The target is bacterial L-2-amino-thiazoline-4-carboxylic acid hydrolase.

Target sequence: MNRPYKQGGKEETKGIMKEETVPKKEAMQQMRNMISRTALLHSAFTQTLIEELGEKKGKALALKAIKRYGGFVGQKARKRAEEKGLPFTRENFQDDLPSLGWHNREKVVVDGENRARVHTCYLAETWKELGTPEIGRLYCFVDQAKYETFNPELECVHTKNVLDGDPFCELTVRQRKK

Starting minibinder sequence: QDDADDIDVLREIVRDMYAEIVARNPNLSKEEKVEKFKRQVKEFMRAFGFDEEERKIVRKIAEEIVQ

The predicted pose of the binder on its target:
């Protein structure tokens, strides 16, 4: 009863036309390049501000810009949760960070608290390669700003940061319970 | 003069930090707002890599703001 053309594998793929794909390794490299460009742009703006205004004033404006940027990210995440009828809990912060660029993470429990350890941060790698990790450190305030904008009851805390000299970043998002 | 400008910059940052906490957290007590503020000031000093003299200045500013 089975016709050769109706073989399961061939028959099951008949409706699938050739779609363009890329190897995962190549896609990851493209993602790393885009993440690195973000780090370069932050450094270019921050270094320009420091050169024109001095270290403290330049860093202050850079920090203000980063908090505004984090605000945009948090607002978008909040809008997405609203559209889906979801509560503004940590689990429903639908971050637009790509999994390919942020894949080397682990969950740990430290002193009874769930935390994430981030072993690969392509932003931090770029700032270290530029020799300006202290400038990159200001960018990390995006995390505080985006979570607080999404829900003021959330607080993102970096307990360790590679740009402070730690071997990895370690962070948690705490939510105040009523 | 330059030092005075730097102190004014630090005061503005720290004042804005507290004002934002107050605006975003109407249901926190003053004590809870101050504790949140102290945590953010600590992170700010850590991220800016302040030395001990600079940290002393920032702490004094923070104390004045919450008075």
């Amino acid at each position: 009863m089975n016709r050769p053309y109706k073989q399961g594998g061939k028959e099951e793929t008949k409706g699938i036309m050739k779609e363009e794909t890329v190897p995962k390794k190549e896609a990851m490299q493209q993602m790393r390049n885009m993440i690195s460009r973000t780090a370069l742009l932050h450094s270019a703006f921050t270094q320009t501000l420091i050169e024109e205004l001095g270290e403290k004033k330049g860093k202050a404006l850079a920090l203000k810009a980063i908090k505004r940027y984090g605000g945009f990210v948090g607002q978008k995440a909040r809008k997405r949760a609203e559209e889906k009828g979801l509560p503004f809990t940590r689990e429903n912060f639908q971050d637009d960070l790509p999994s390919l660029g942020w894949h080397n993470r682990e969950k740990v429990v430290v002193d009874g608290e769930n935390r994430a350890r981030v072993h690969t941060c392509y932003l931090a790698e770029t700032w270290k390669e530029l020799g300006t990790p202290e400038i990159g450190r200001l960018y990390c305030f995006v995390d505080q700003a985006k979570y607080e904008t999404f829900n003021p009851e959330l607080e993102c805390v970096h307990t360790k940061n590679v740009l402070d000299g730690d071997p990895f970043c370690e962070l948690t998002v705490r939510q105040r319970k009523k | 003069q330059d030092d005075a400008d730097d102190i004014d910059v630090l005061r503005e940052i720290v004042r804005d930090m507290y004002a934002e906490i107050v605006a975003r957290n109407p249901n926190l007590s003053k004590e809870e707002k101050v504790e949140k503020f102290k945590r953010q000031v600590k992170e700010f000093m850590r991220a800016f890599g302040f030395d001990e003299e600079e940290r002393k200045i920032v702490r004094k500013i923070a104390e004045e703001i919450v008075q």

All structures and binding outcomes described here come from computation, and none has been measured.

## Mutant 1: N25W and E43Y

Together, N25W and E43Y likely make the binder much looser than the starting design. Binder N25, in a loop, only grazes target P152 and R176, while E43, in helix 2, forms a salt bridge with target R137 and rests against F141. The mutant cannot be placed reliably on the target. Lost charge pairing or added bulk could be responsible, but the two mutations cannot be separated. The starting design remains the working design.

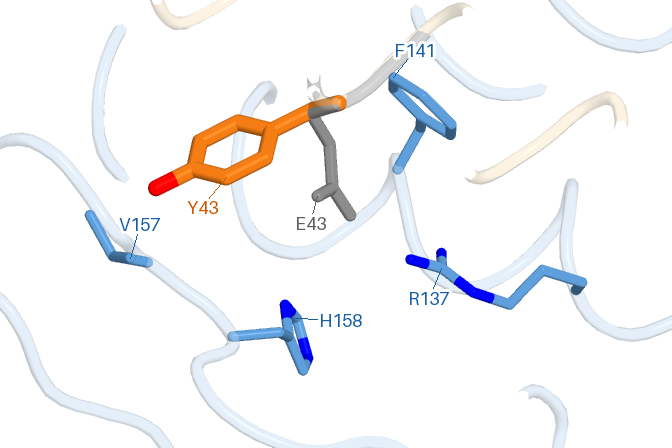
E43Y overlaid on the earlier design's pose near target R137, F141, V157 and H158, with the old side chain gray, the new one orange and target residues blue. These views use one predicted model apiece and draw its polar contacts as dashes; some don't hold up in repeat predictions, and the text doesn't count them.

## Mutant 2: A47Y

Against the target, the A47Y mutant is predicted to perform far worse than the working design. The methyl group of binder A47, in helix 2, fits against target R137 and F141. With tyrosine, no dependable binding mode emerges, suggesting that this spot lacks room for an aromatic ring. Alanine is retained.

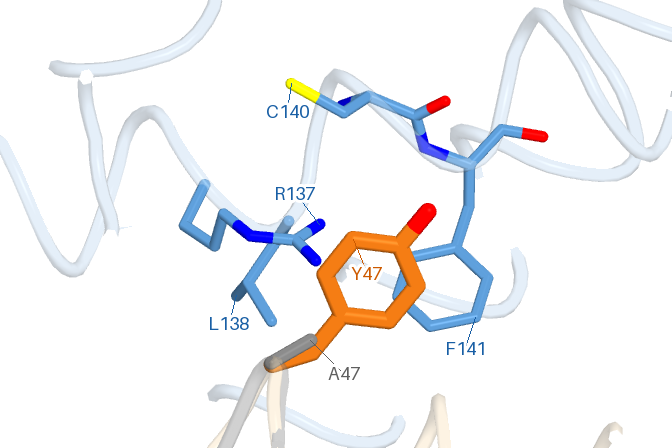
A47Y overlaid on the earlier design's pose, with target R137, L138, C140 and F141.

## Mutant 3: E54M

According to the prediction, the E54M mutant binds far more weakly than the working design. Binder E54, in helix 3, forms a salt bridge with target K56. Methionine offers no charge to the lysine, and the mutant's placement is uncertain, although the contacts do not establish that this bridge accounts for so large a drop. The mutation is discarded.

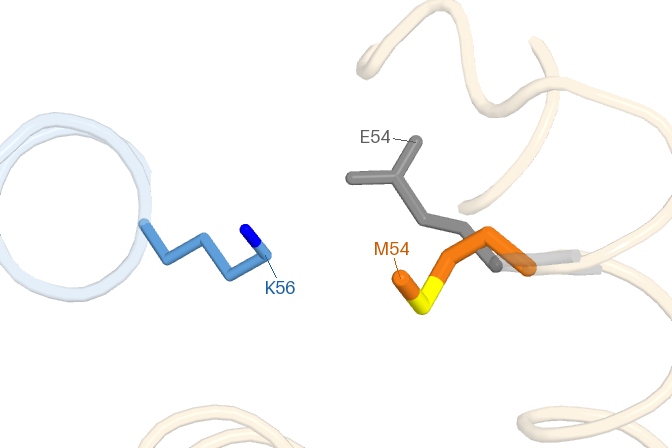
E54M beside target K56.

## Mutant 4: F48I

F48I likely loosens binding greatly relative to the working design. Binder F48, in helix 2, lies against target K59, L63 and L138, where two leucines and a lysine's hydrocarbon stem can offer a nonpolar seat. The isoleucine mutant yields no trustworthy complex. Hydrophobicity alone thus seems insufficient, and the reach and flat shape of the ring may matter. Phenylalanine stays.

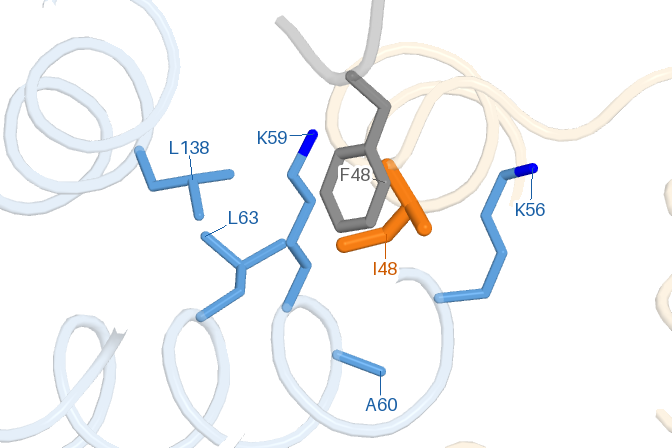
F48I among target K56, K59, A60, L63 and L138.

## Mutant 5: L10W and I13V

The mutant combining L10W and I13V is predicted to outperform the working design. Both positions lie in binder helix 1 and keep their partners, position 10 meeting target K56 and position 13 meeting target A60. K56 gains a salt bridge with binder D6 and loses the one with E54, so that bridge is apparently dispensable here. Binder K36 also comes near the like-charged target R176. Neither mutation can be credited from this comparison, and both enter the working design.

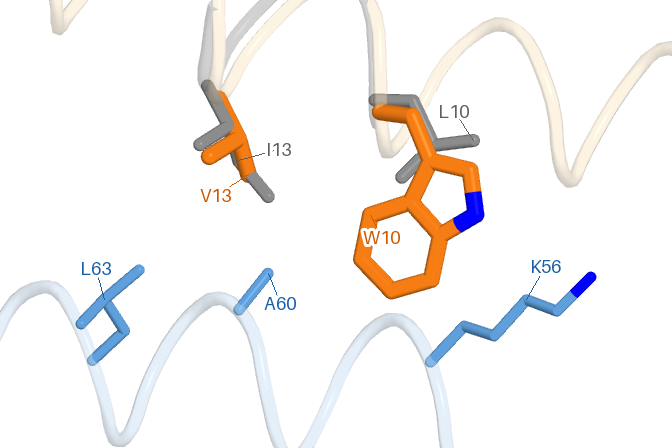
L10W and I13V with target K56, A60 and L63.

## Mutant 6: Q40W

According to the prediction, the Q40W mutant binds about as well as the working design. Binder Q40, in helix 2, contacts target Q144 and hydrogen-bonds to E148. Tryptophan instead leans on target F141 and hydrogen-bonds to Q144, while binder E20 gains a salt bridge with target K67. The new interactions may simply offset those given up. Glutamine is kept.

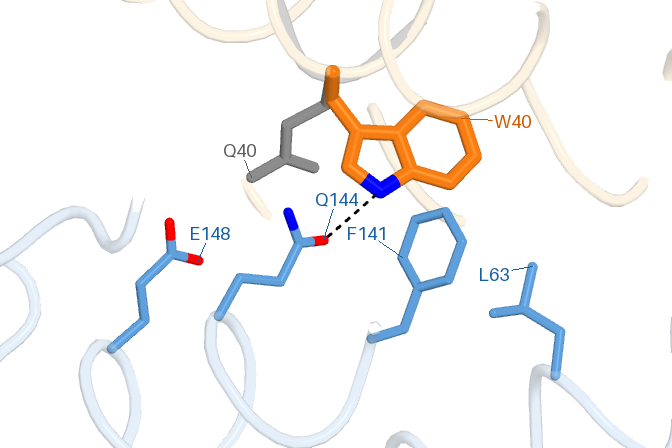
Q40W with target L63, F141, Q144 and E148.

## Mutant 7: L28F

L28F likely makes the binder tighter than the working design. This binder loop position rests against target R176 both before and after the mutation, but an aromatic face is well suited to an arginine's flat, charged tip. R176 also gains a backbone hydrogen bond from its contact with binder N27 and a salt bridge with binder E32, and is no longer close to the positive binder K36. The ring plausibly helps organize this cluster. F28 is carried forward.

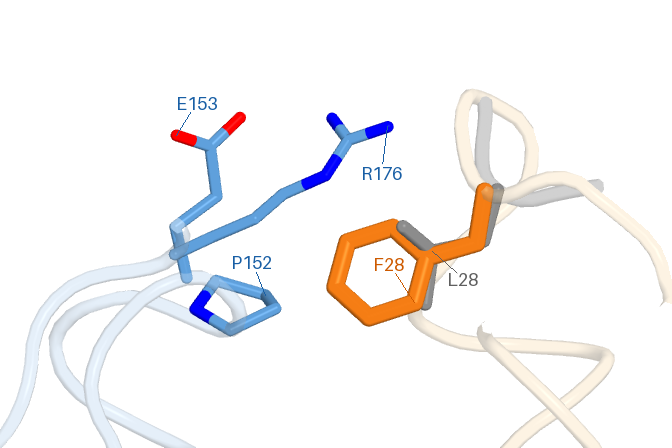
L28F with target P152, E153 and R176.

## Mutant 8: Q40W with F28 present

In this background, the Q40W mutant is expected to perform worse than the working design. The tryptophan now lies against target Q144 and E148, giving up the glutamine's hydrogen bond to E148 without forming another, while binder R24 comes into contact with E148. Since Q40W was neutral when it hydrogen-bonded to Q144, a polar interaction here may count for more than bulk. Q40 remains.

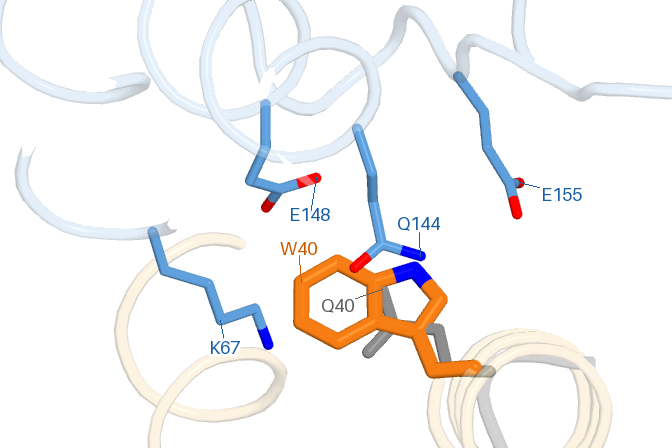
Q40W with target K67, Q144, E148 and E155.

## Mutant 9: R46D

The prediction has the R46D mutant binding far more weakly than the working design. Binder R46, in helix 2, forms a salt bridge with target D164 and a hydrogen bond to the backbone of H158, despite sitting near the positive R137. Aspartate makes neither bond and only brushes D164, whose charge it shares. Binder V9 also loses contact with target K56. The arginine's two bonds appear to outweigh any repulsion, and it is retained.

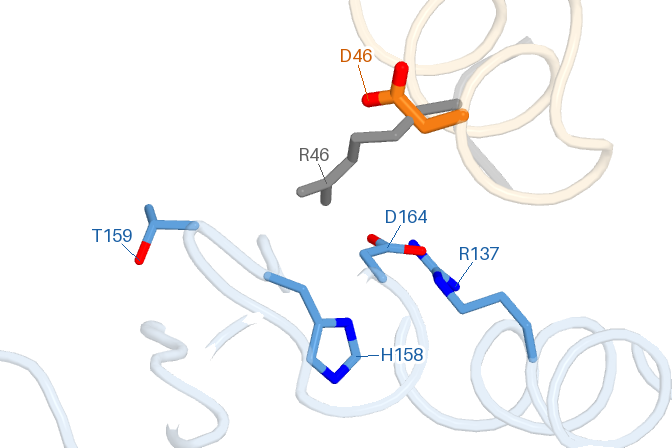
R46D with target R137, H158, T159 and D164.

## Mutant 10: V9E and Q40W

V9E with Q40W likely gives a much looser binder than the working design. Binder V9, in helix 1, sits against target K56 and K57, and Q40 supplies the hydrogen bond to target E148. The double mutant has no reliable placement. Q40W alone was less damaging in this background, which implicates V9E or the combination. Although glutamate might seem to suit two lysines, valine may serve better by touching their nonpolar stems. Neither mutation is adopted.

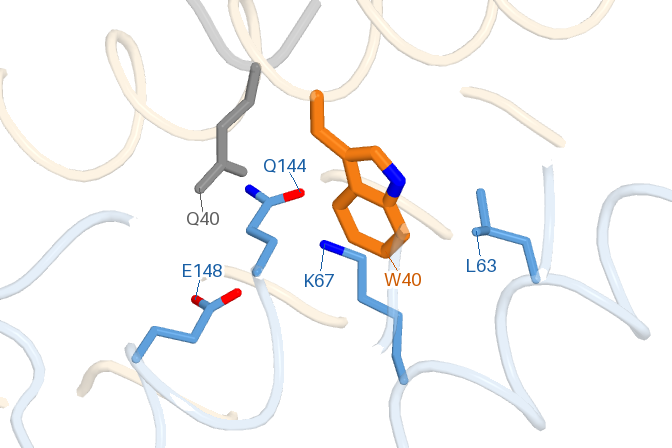
Q40W with target L63, K67, Q144 and E148.

## Mutant 11: V13I

The V13I mutant is predicted to fare worse against the target than the working design. Either residue at this binder helix 1 position contacts target A60, but with isoleucine, binder V9 loses its contact with target K56. The extra methylene may hold the helix slightly off the surface. This reversion isolates one half of mutant 5 and supports the smaller valine, which stays.

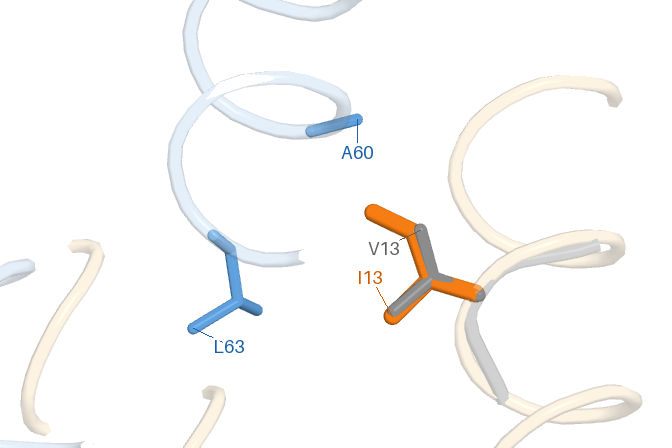
V13I with target A60 and L63.

## Mutant 12: E43A

According to the prediction, the E43A mutant binds less well than the working design. Alanine removes binder E43's salt bridge with target R137 and scarcely reaches F141. Both substitutions tried here remove the charge, and this single mutation suggests that glutamate contributes through its acidic tip, its stem against the ring, or both. E43 is kept.

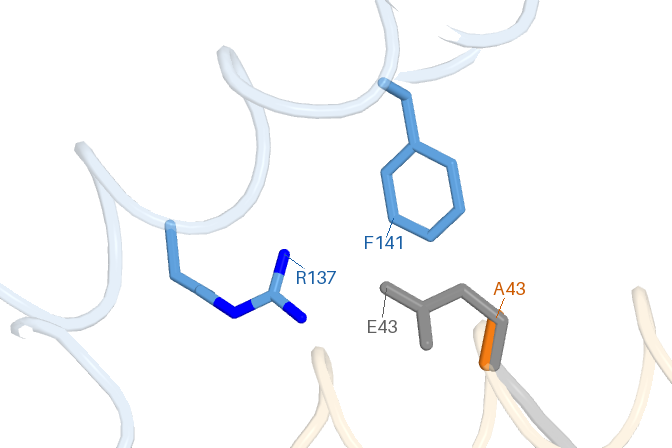
E43A with target R137 and F141.

## Mutant 13: E32L and R39K

E32L and R39K together likely leave the binder far looser than the working design. Both binder residues sit in helix 2 and form salt bridges, E32 with target R176 and R39 with target E155. Leucine cannot pair with a charge, while lysine stays positive but lacks arginine's reach and forked tip. The modelled complex is unreliable, and the loss cannot be assigned to either mutation. Both are discarded.

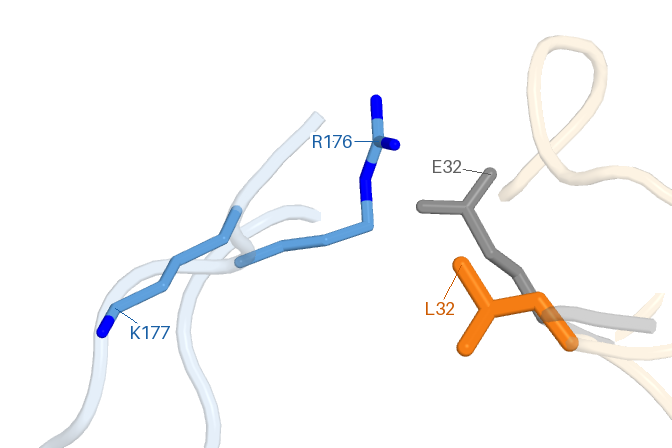
E32L with target R176 and K177.

## Mutant 14: W10H and Q40T

Against the target, the mutant bearing W10H and Q40T is expected to perform far worse than the working design. Histidine puts a smaller, more polar ring where binder W10 meets target K56, and threonine may be too short to reproduce Q40's hydrogen bond to target E148. No convincing binding mode is found, so either or both could be responsible. The working design is unchanged.

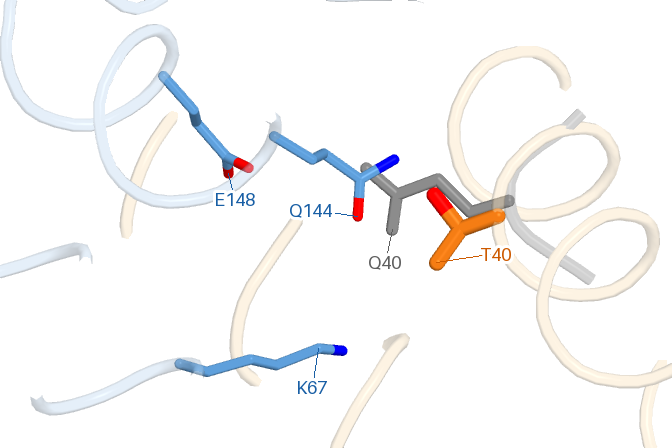
Q40T with target K67, Q144 and E148.

## Mutant 15: R46L

According to the prediction, the R46L mutant binds much more weakly than the working design. Leucine makes only marginal contact with target R137 and D164, losing both the salt bridge and the hydrogen bond to the H158 backbone. Binder V9 again parts from target K56. Because a neutral residue also fares badly, the shared cause with R46D is probably the loss of the arginine's bonds. R46 stays.

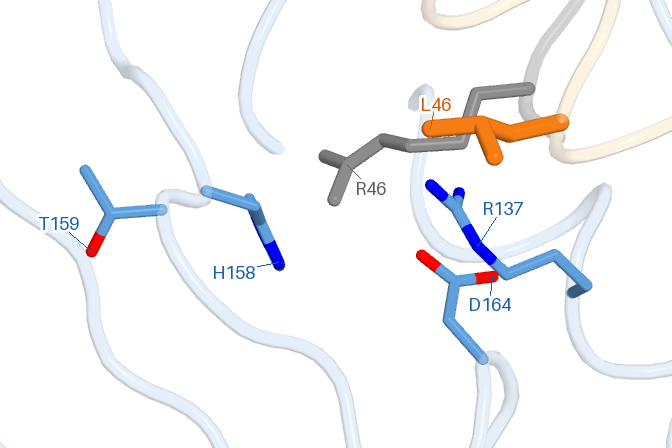
R46L with target R137, H158, T159 and D164.

## Mutant 16: W10L

W10L likely tightens binding relative to the working design. The restored leucine has only faint contact with target K56, against which the tryptophan rested. However, binder F50, in a loop, now meets K56, and binder E54 recovers its salt bridge with it. The smaller side chain may leave the lysine free to reach these partners. Together with mutant 11, this points to I13V as the useful mutation in mutant 5. L10 is carried forward.

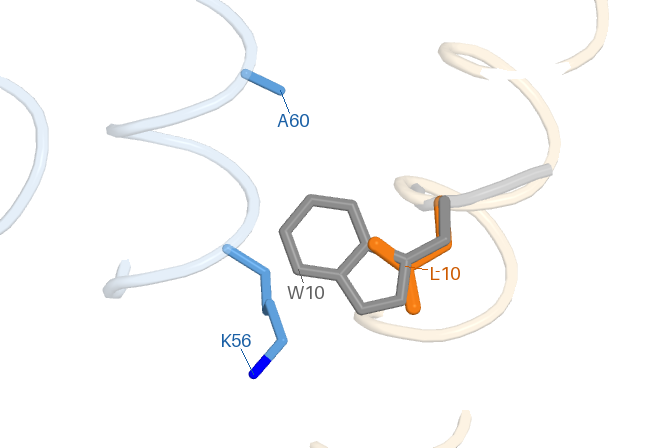
W10L with target K56 and A60.

## Mutant 17: F48Q

The F48Q mutant is predicted to perform far worse than the working design. Glutamine hydrogen-bonds to the backbone of target K56 and touches K56 and K59, but abandons L63 and L138. The binder shifts, gaining salt bridges from its D6 and E12 to target K56 and K57 and a contact between L10 and K56. Meanwhile, binder N27, F28 and E32 all lose hold of target R176. As with isoleucine, the result suggests that the ring anchors the binder. F48 is retained.

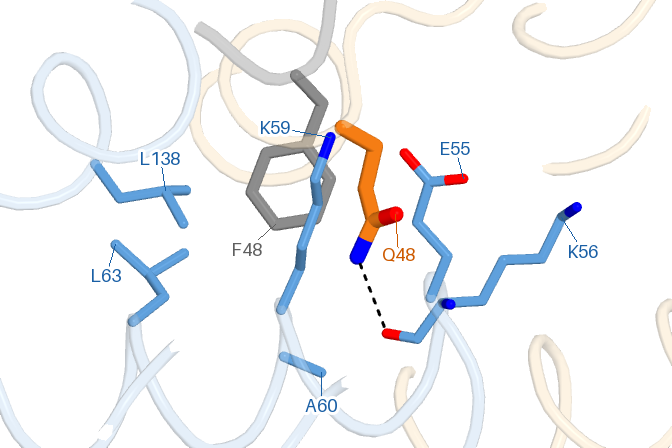
F48Q among target E55, K56, K59, A60, L63 and L138.

## The final design

The best design overall is mutant 16, which differs from the start only by I13V and L28F. It is predicted to bind far better than the starting design, and its interface is modelled with confidence.

Final sequence: QDDADDIDVLREVVRDMYAEIVARNPNFSKEEKVEKFKRQVKEFMRAFGFDEEERKIVRKIAEEIVQ

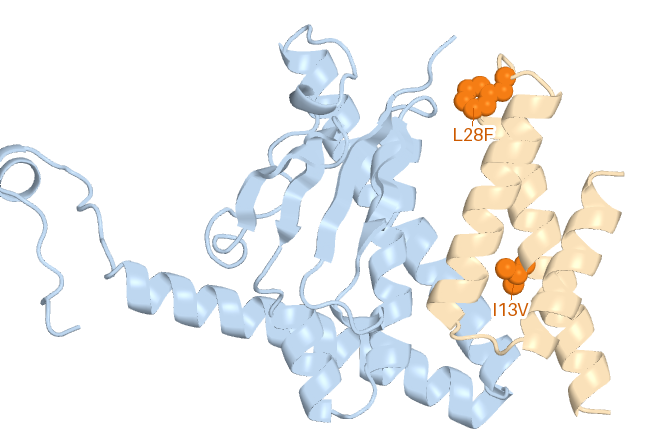
The final complex, with the target pale blue, the binder pale orange and the side chains that differ from the start as orange spheres.

The predictions favor a binder whose helix 2 carries most of the interface. This calls for phenylalanine at 48 against target K59, L63 and L138, a small alanine at 47 against R137 and F141, glutamate at 43 opposite R137, and arginine at 46 reaching D164 and the H158 backbone. Glutamine at 40, hydrogen-bonded to target E148, is never bettered. Binder F44 against target L63 and the salt bridges from K36 and R39 to target E148 and E155 add contacts, though none is tested alone.

Around target R176, the predictions favor an aromatic ring at binder position 28, supported by N27 and E32. Along the target helix bearing K56 and A60, they favor modest nonpolar residues, namely leucine at 10, valine at 13 and probably valine at 9, with glutamate kept at 54. They disfavor added bulk at 10, 13 and 47, exchanging the ring at 48 for an aliphatic or polar side chain, and removing the charges at 43, 46 and 54.